# Tuning a minibinder against a HigA family antidote

The target is the addiction module HigA family antidote from Methylobacterium brachiatum.

Target sequence: MSITYQLENPGHPGGFVRRNILEARNLTVMAAASLLGVTRQALSDFLNEKTALTAELALRIETVFGCSMETLMELQTRFEIANARKHQAEIQSELAAAPRVQEPVDRPEPIVKRAYAIG

Starting binder sequence: GKNYFPLNYLLTKKMSEKDKVKVLEFIIKELKKAKDKGDKERINDLMIIFKEAVKGVSPKERDKFIKKAEKVLQ

In silico complex, binder last:
Amino acid sequence: MSITYQLENPGHPGGFVRRNILEARNLTVMAAASLLGVTRQALSDFLNEKTALTAELALRIETVFGCSMETLMELQTRFEIANARKHQAEIQSELAAAPRVQEPVDRPEPIVKRAYAIG
Amino acid sequence: GKNYFPLNYLLTKKMSEKDKVKVLEFIIKELKKAKDKGDKERINDLMIIFKEAVKGVSPKERDKFIKKAEKVLQ
Repeated sequence: MSITYQLENPGHPGGFVRRNILEARNLTVMAAASLLGVTRQALSDFLNEKTALTAELALRIETVFGCSMETLMELQTRFEIANARKHQAEIQSELAAAPRVQEPVDRPEPIVKRAYAIG
Repeated sequence: GKNYFPLNYLLTKKMSEKDKVKVLEFIIKELKKAKDKGDKERINDLMIIFKEAVKGVSPKERDKFIKKAEKVLQ
């Protein structure tokens, strides 16, 4: 799909489900949790964006409410990527200062052991 | 309320192409409202729904609606 609009700050799928499934249908968290076969607390934590979407919860939402699990998992992934990117400079600085893994340049032992029998 | 129609009909249910087109027209209308209000969260939600909805229509209809959405969001 080639659309020029880009999500500037992708939101957590919990907010998307809350707004576009629960609120759109006037469902309480308790009623939705009962339909999904999960505890009210587990669903509440997800809808309030305190916990990540799991594939199993995504499948339950698809089964009961019709929103594609693939769409929901893509939202989770985009959210995680965006969050990781917010800390990119910090991670890059940390890794630039970290000790390097010792390469076999000094040849402390033959690479054959590391040549990986798997191929 | 009663306007849960786009999400339910497009993501899981079998719909005729005519019904899918109606949902896309509704999404375009809602995009215009959200753009006018500066409601970025609503725009993002609508584009998520739009992306799934266009998968269900012919390439000709898909191209038409993509152009409409782009024009609204300019």

All structures and binding outcomes here are computer predictions, not measurements.

## Binder helix 2 at target Arg19

When the replacement Glu41 to Ala is introduced into the starting design, predicted binding declines. Glu41, on the binder's second helix, lies against target Arg19 and forms a salt bridge with it. Alanine keeps no stable contact, probably because it is too short to reach the arginine. Binder Tyr4 and Glu52 also lose some packing. The starting design remains the template, meaning the best design so far, from which each mutant is made.

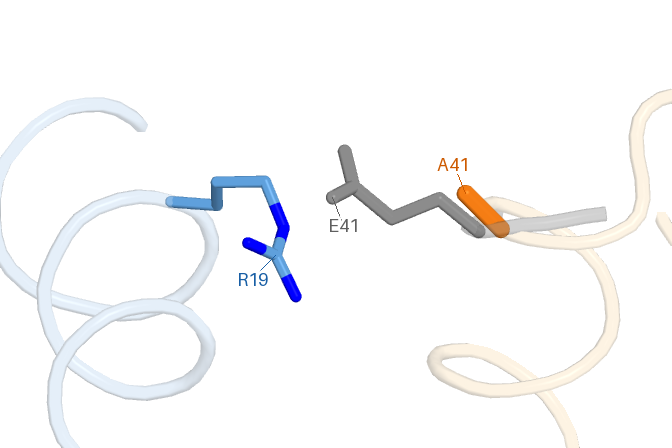
Glu41 to Ala beside target Arg19, with the old side chain in gray, the new one in orange and the target in blue. In every panel, a dashed line is a polar contact in that particular model; the discussion ignores those that don't recur across predictions.

The predicted affinity with Asp45 to Thr trails that of the template by a wide margin. One helical turn beyond Glu41, Asp45 rests against target Phe16 and Asn20, forms a salt bridge with Arg19 and hydrogen bonds to Asn20. The mutant cannot be placed reliably on the target, so its contacts are unknown. Threonine is polar but uncharged, and presumably cannot serve both Arg19 and Asn20 as a carboxylate does.

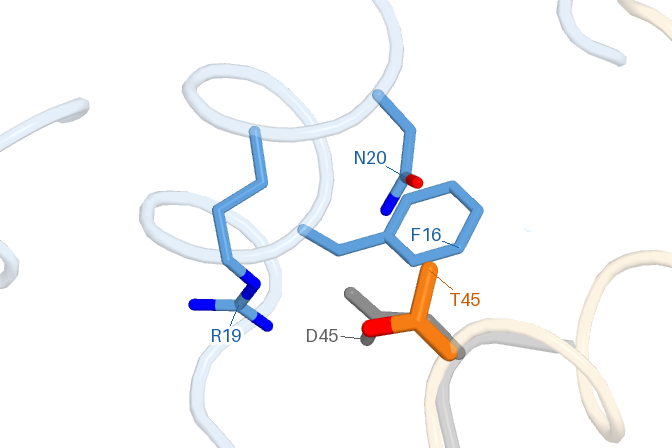
Asp45 to Thr, laid onto the template's pose, with target Phe16, Arg19 and Asn20.

## The binder's loop and helix 2 around target Phe16

As far as modelled binding goes, pairing Leu7 to Phe with Ile48 to Val is beneficial. In the binder's N-terminal loop, Leu7 touches target Asn20 and Ile21, while Phe7 touches Asn20 and Cys67. On helix 2, Val48 keeps the isoleucine's hydrophobic partners, target Phe16 and Leu75, with one carbon fewer.

The gain comes even though binder Tyr4 leaves target Ala24 and Arg25, and binder Asn44 loses its hydrogen bond to target Tyr5. The contacts offer no clear explanation, and neither replacement can be credited alone. Both go into the template.

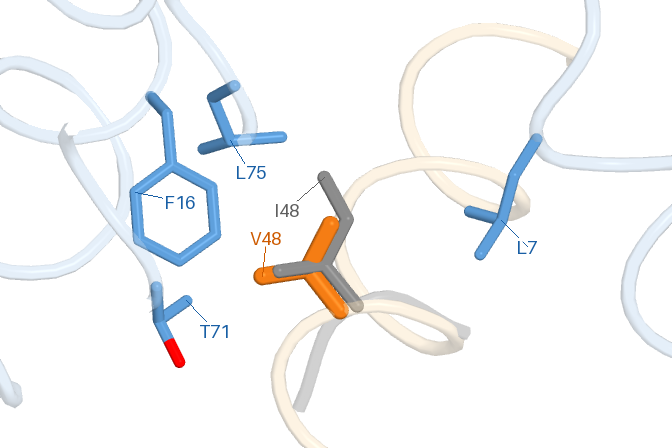
Ile48 to Val among target Leu7, Phe16, Thr71 and Leu75.

When you put Leu11 to Arg into the binder, predicted affinity rises. In the template, this loop leucine lies against target Phe65 and Gly66. Arginine stays on Gly66, hydrogen bonds to its backbone and reaches target Glu62. A long side chain with a hydrogen-donating tip may suit this spot better than a purely hydrophobic one, although no salt bridge to Glu62 appears. Binder Tyr4 also returns to target Ala24 and Arg25, and binder Phe7 picks up Gly66. Arg11 is carried forward.

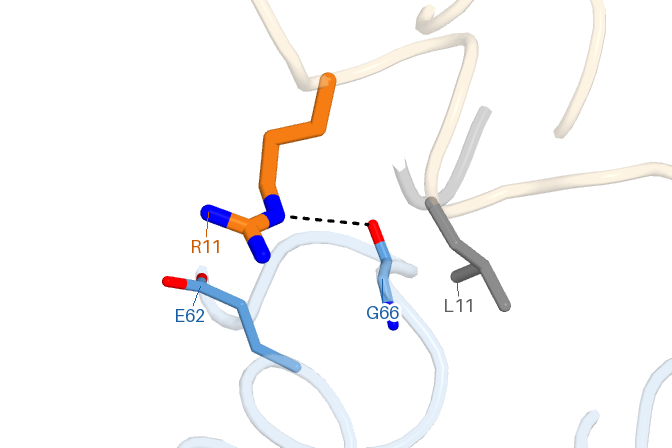
Leu11 to Arg near target Glu62 and Gly66, with the old binder laid onto the new pose.

With Asp45 to Trp plus Lys51 to Gly, computed binding deteriorates sharply versus the template. These helix 2 residues each supply a salt bridge, Asp45 to target Arg19 and Lys51 to target Glu74, and without them no trustworthy bound arrangement emerges. Tryptophan puts a large neutral ring where a small acid sits, and glycine tends to destabilize helices. Either could contribute, and this mutant cannot separate them.

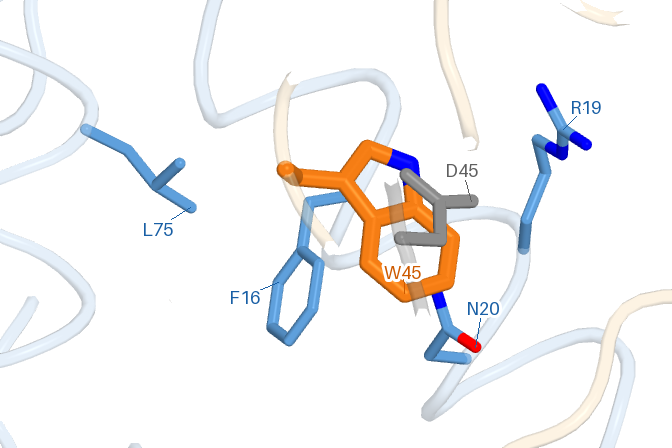
Asp45 to Trp with target Phe16, Arg19, Asn20 and Leu75.

For the Leu10 to Phe mutant, the predicted verdict is an improved binder. Leu10, in the loop, has no lasting contact with the target. Phe10 settles against target Phe16, Ile21, Gly66 and Cys67, and its backbone hydrogen bonds to target Arg25. The broad ring seems to cover a largely nonpolar patch that leucine leaves unused.

The binder also shifts on the target. Its Asn8 gains a hydrogen bond to target Arg25 and its Ile49 meets target Asn20, while its Tyr4 comes off Arg25 and its Phe7 gives up Gly66 and Cys67. Phe10 joins the template.

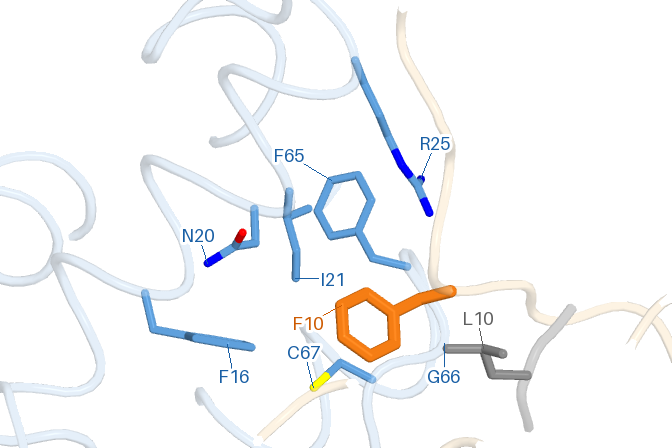
Leu10 to Phe amid target Phe16, Ile21, Arg25, Gly66 and Cys67, with the old binder laid onto the new pose.

## Binder helix 2 at target Ser68 and Thr71

Once Glu52 to Asp is introduced into the template, modelled binding declines. Glu52 makes two hydrogen bonds, one to the backbone of target Ser68 and one to target Thr71. Aspartate carries the same charge but holds no consistent contact. It is one methylene shorter, so the likely problem is reach: hydrogen bonds need the acid at the proper distance and angle.

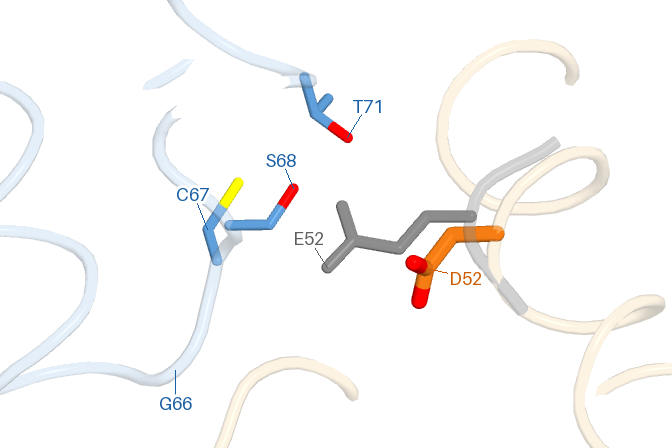
Glu52 to Asp beside target Gly66, Cys67, Ser68 and Thr71.

The affinity expected from Glu52 to Ile falls far below that of the template. Isoleucine does touch target Thr71, but its hydrocarbon side chain can make neither of the glutamate's hydrogen bonds, and packing appears to be a poor substitute. Elsewhere, binder Phe5 gains contact with target Ala24 and binder Ile66 loses target Ile3. Glu52 stays.

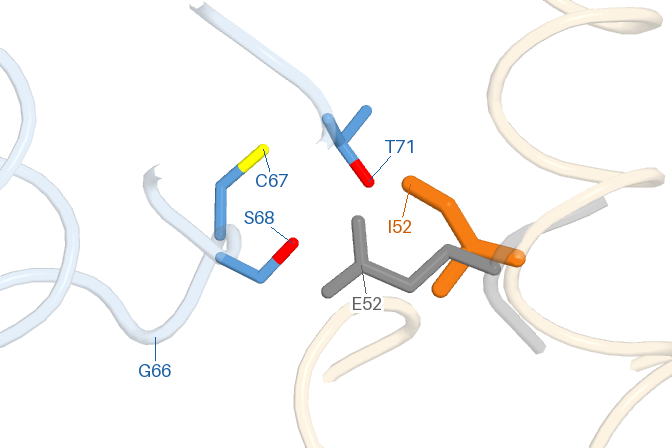
Glu52 to Ile beside target Gly66, Cys67, Ser68 and Thr71.

## Along the target's N-terminal segment

For predicted binding, Leu73 to Ile is detrimental. This position on binder helix 3 sits against target Tyr5 with either isomer, so the local contacts do not explain the drop. The one loss is elsewhere, in the hydrogen bond from binder Asn8 to target Arg25, and it need not be the cause. The template keeps its leucine.

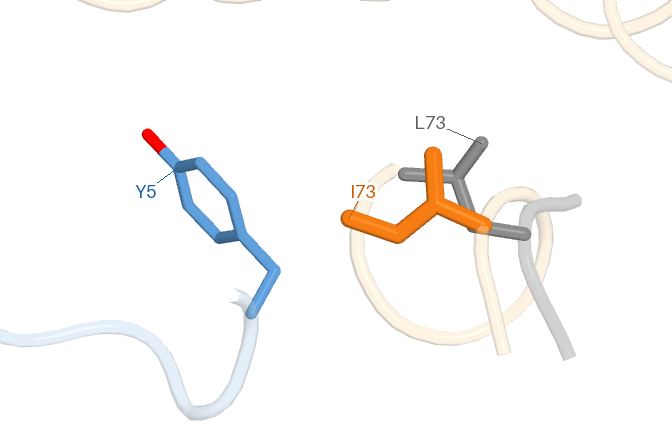
Leu73 to Ile next to target Tyr5.

When you put Glu41 to Tyr and Asn44 to Ser into helix 2 together, computed affinity falls steeply. Tyr41 gives up the glutamate's packing and salt bridge with target Arg19 and only grazes target Asn9 and Gly11. Ser44 still touches target Leu7 but lacks the hydrogen bond to target Tyr5 that Asn44 makes in the current template. Losing two neighboring holds probably outweighs a new contact between binder Ile66 and target Met1, though the share due to each replacement is unknown.

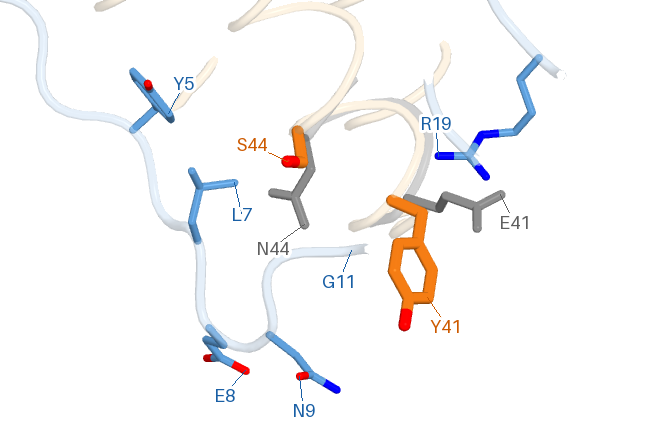
Glu41 to Tyr and Asn44 to Ser with target Tyr5, Leu7, Glu8, Asn9, Gly11 and Arg19.

## The target's Phe16 and Arg19 surface

With Phe10 to Val, predicted binding deteriorates versus the template. Valine touches only target Phe65 and Gly66, dropping the ring's contacts with Phe16, Ile21 and Cys67 along with the backbone hydrogen bond to Arg25. Binder Phe7 moves onto target Phe16 and Cys67, and binder Glu70 meets target Met1, but they do not make up the difference. Both leucine and valine fare worse than phenylalanine at position 10, which suggests that this patch suits a larger, flatter side chain.

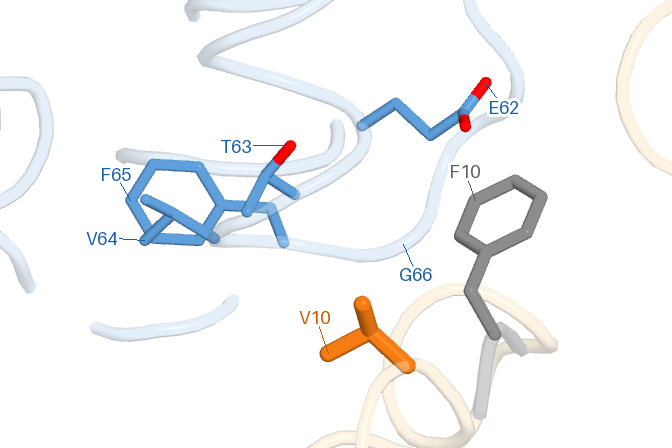
Phe10 to Val near target Glu62 through Gly66, with the old binder laid onto the new pose.

The computed verdict on Val48 to Pro is a severely impaired binder. Proline touches the same target residues as valine, Phe16 and Leu75, so the contacts give no reason. The backbone is the likelier cause. Proline has no amide hydrogen to donate within a helix, and it may distort helix 2 right between the binder's Asp45 and Glu52.

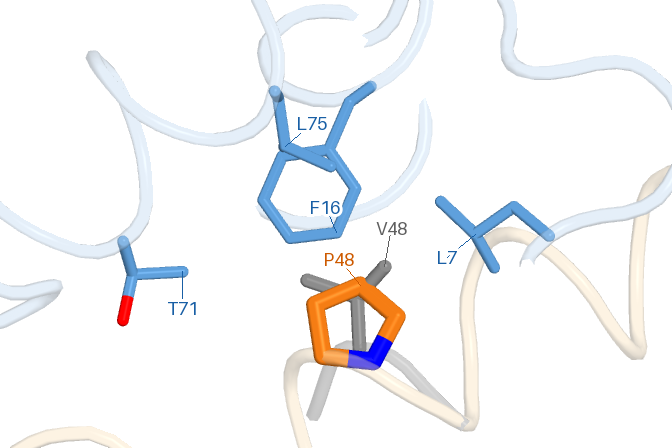
Val48 to Pro among target Leu7, Phe16, Thr71 and Leu75.

When Asp45 to Ala is introduced into the template, predicted binding declines heavily. The aspartate's interactions with target Phe16, Arg19 and Asn20 all disappear, and the binder sits differently, with Ala45 just brushing target Thr63. Alanine is small and comfortable in helices, so crowding or a broken helix is unlikely. That points to the missing carboxylate, which may help set the binder's position.

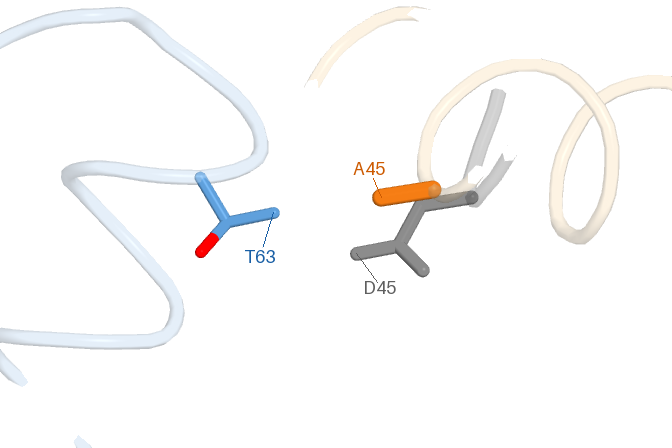
Asp45 to Ala near target Thr63, with the old binder laid onto the new pose.

The modelled affinity with Glu41 to Met roughly equals that of the template. Methionine cannot form the salt bridge, but it still lies against target Arg19. Alanine and tyrosine both lose that packing, in mutants that fare worse. A long, flexible side chain alongside the arginine may therefore matter more here than charge does. With no gain, Glu41 stays.

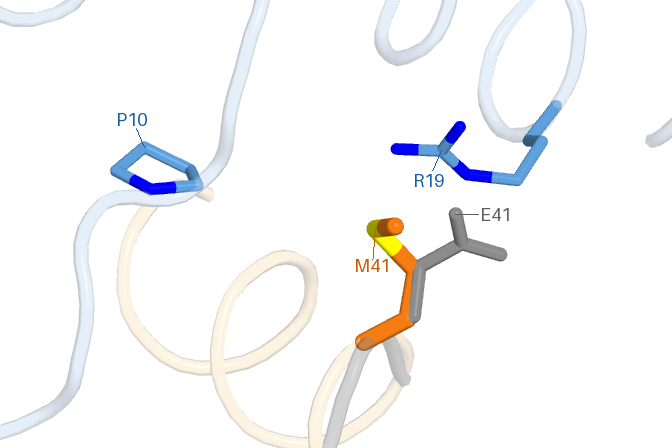
Glu41 to Met beside target Pro10 and Arg19.

## Contacts at target Ser68, Arg25 and Leu75

As far as predicted binding goes, Glu52 to Phe is strongly detrimental. The ring leans on target Ser68, but the hydrogen bonds to Ser68 and Thr71 are gone, as is the one from binder Asn44 to target Tyr5. Both hydrophobic replacements at position 52 cost more than aspartate does, suggesting that this site prefers an acid, ideally one long enough to reach.

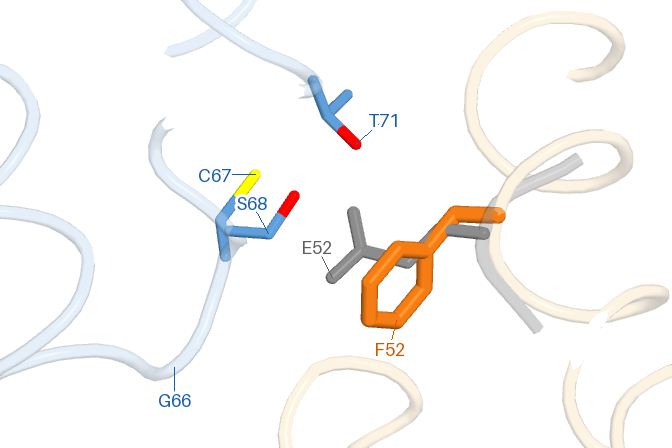
Glu52 to Phe beside target Gly66, Cys67, Ser68 and Thr71.

When you put Asn8 to Gln into the binder's loop, predicted affinity holds about level. Asn8 hydrogen bonds to target Arg25, whereas the longer glutamine finds no regular partner. That bond seems to be worth little, perhaps because water can satisfy the same groups. It also makes the loss of this bond a doubtful explanation for the Leu73 to Ile result. The template is unchanged.

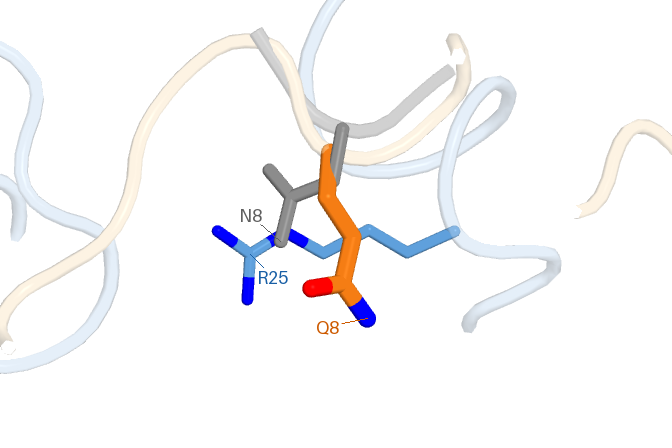
Asn8 to Gln next to target Arg25.

With Val48 to Trp, computed binding deteriorates versus the template. Tryptophan keeps target Phe16 and Leu75 and also reaches target Leu7, Glu74 and Arg78. Meanwhile, target Tyr5 loses both its hydrogen bond with binder Asn44 and its packing with binder Leu73. The bulky ring plausibly wedges that part of the interface apart, so its extra contacts come at a net cost. Val48 stays.

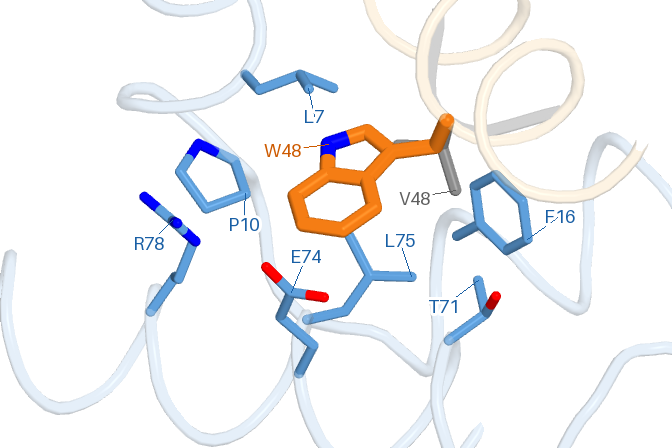
Val48 to Trp with target Leu7, Phe16, Glu74, Leu75 and Arg78.

## The whole interface

The best design combines Leu7 to Phe, Leu10 to Phe, Leu11 to Arg and Ile48 to Val. It is predicted to bind far better than the starting design, and its interface is modelled with confidence.

Final binder sequence: GKNYFPFNYFRTKKMSEKDKVKVLEFIIKELKKAKDKGDKERINDLMVIFKEAVKGVSPKERDKFIKKAEKVLQ

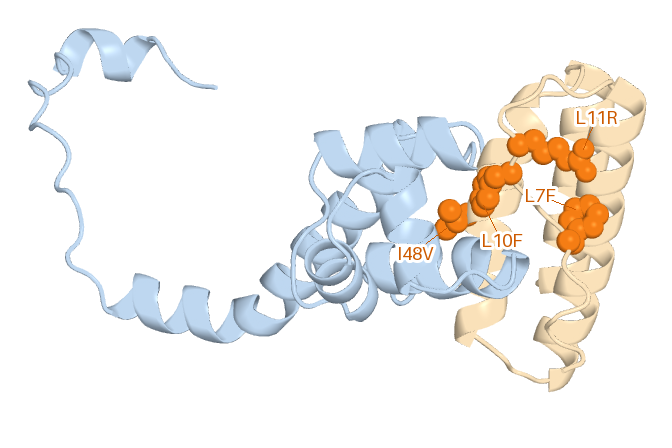
The final complex, with the target in pale blue, the binder in pale orange and the side chains that differ from the start as orange spheres.

The predictions favor a binder that presents two well-placed acids on helix 2: Asp45 for target Arg19 and Asn20, and Glu52 for target Ser68 and Thr71. Between them, position 48 suits a compact hydrophobic residue such as valine against target Phe16 and Leu75. Position 41 appears to need a long, flexible side chain along target Arg19, with glutamate and methionine about equal. Binder Asn44 and Leu73 at target Tyr5, and binder Lys51 at target Glu74, are sensible to keep, although Asn44 and Lys51 are changed only in double mutants.

In the binder's loop, the predictions favor phenylalanine at position 10, covering target Phe16, Ile21, Gly66 and Cys67. Arg11 helps when introduced, but neither it nor Phe7 keeps a persistent contact in the final model, so their roles there are less certain. Position 8 accepts either asparagine or glutamine.

The models argue against removing the acid at 45, shortening the acid at 52 or making that position hydrophobic, shrinking 10 or 41, swapping leucine for isoleucine at 73, and placing proline or a ring as large as tryptophan's at 48.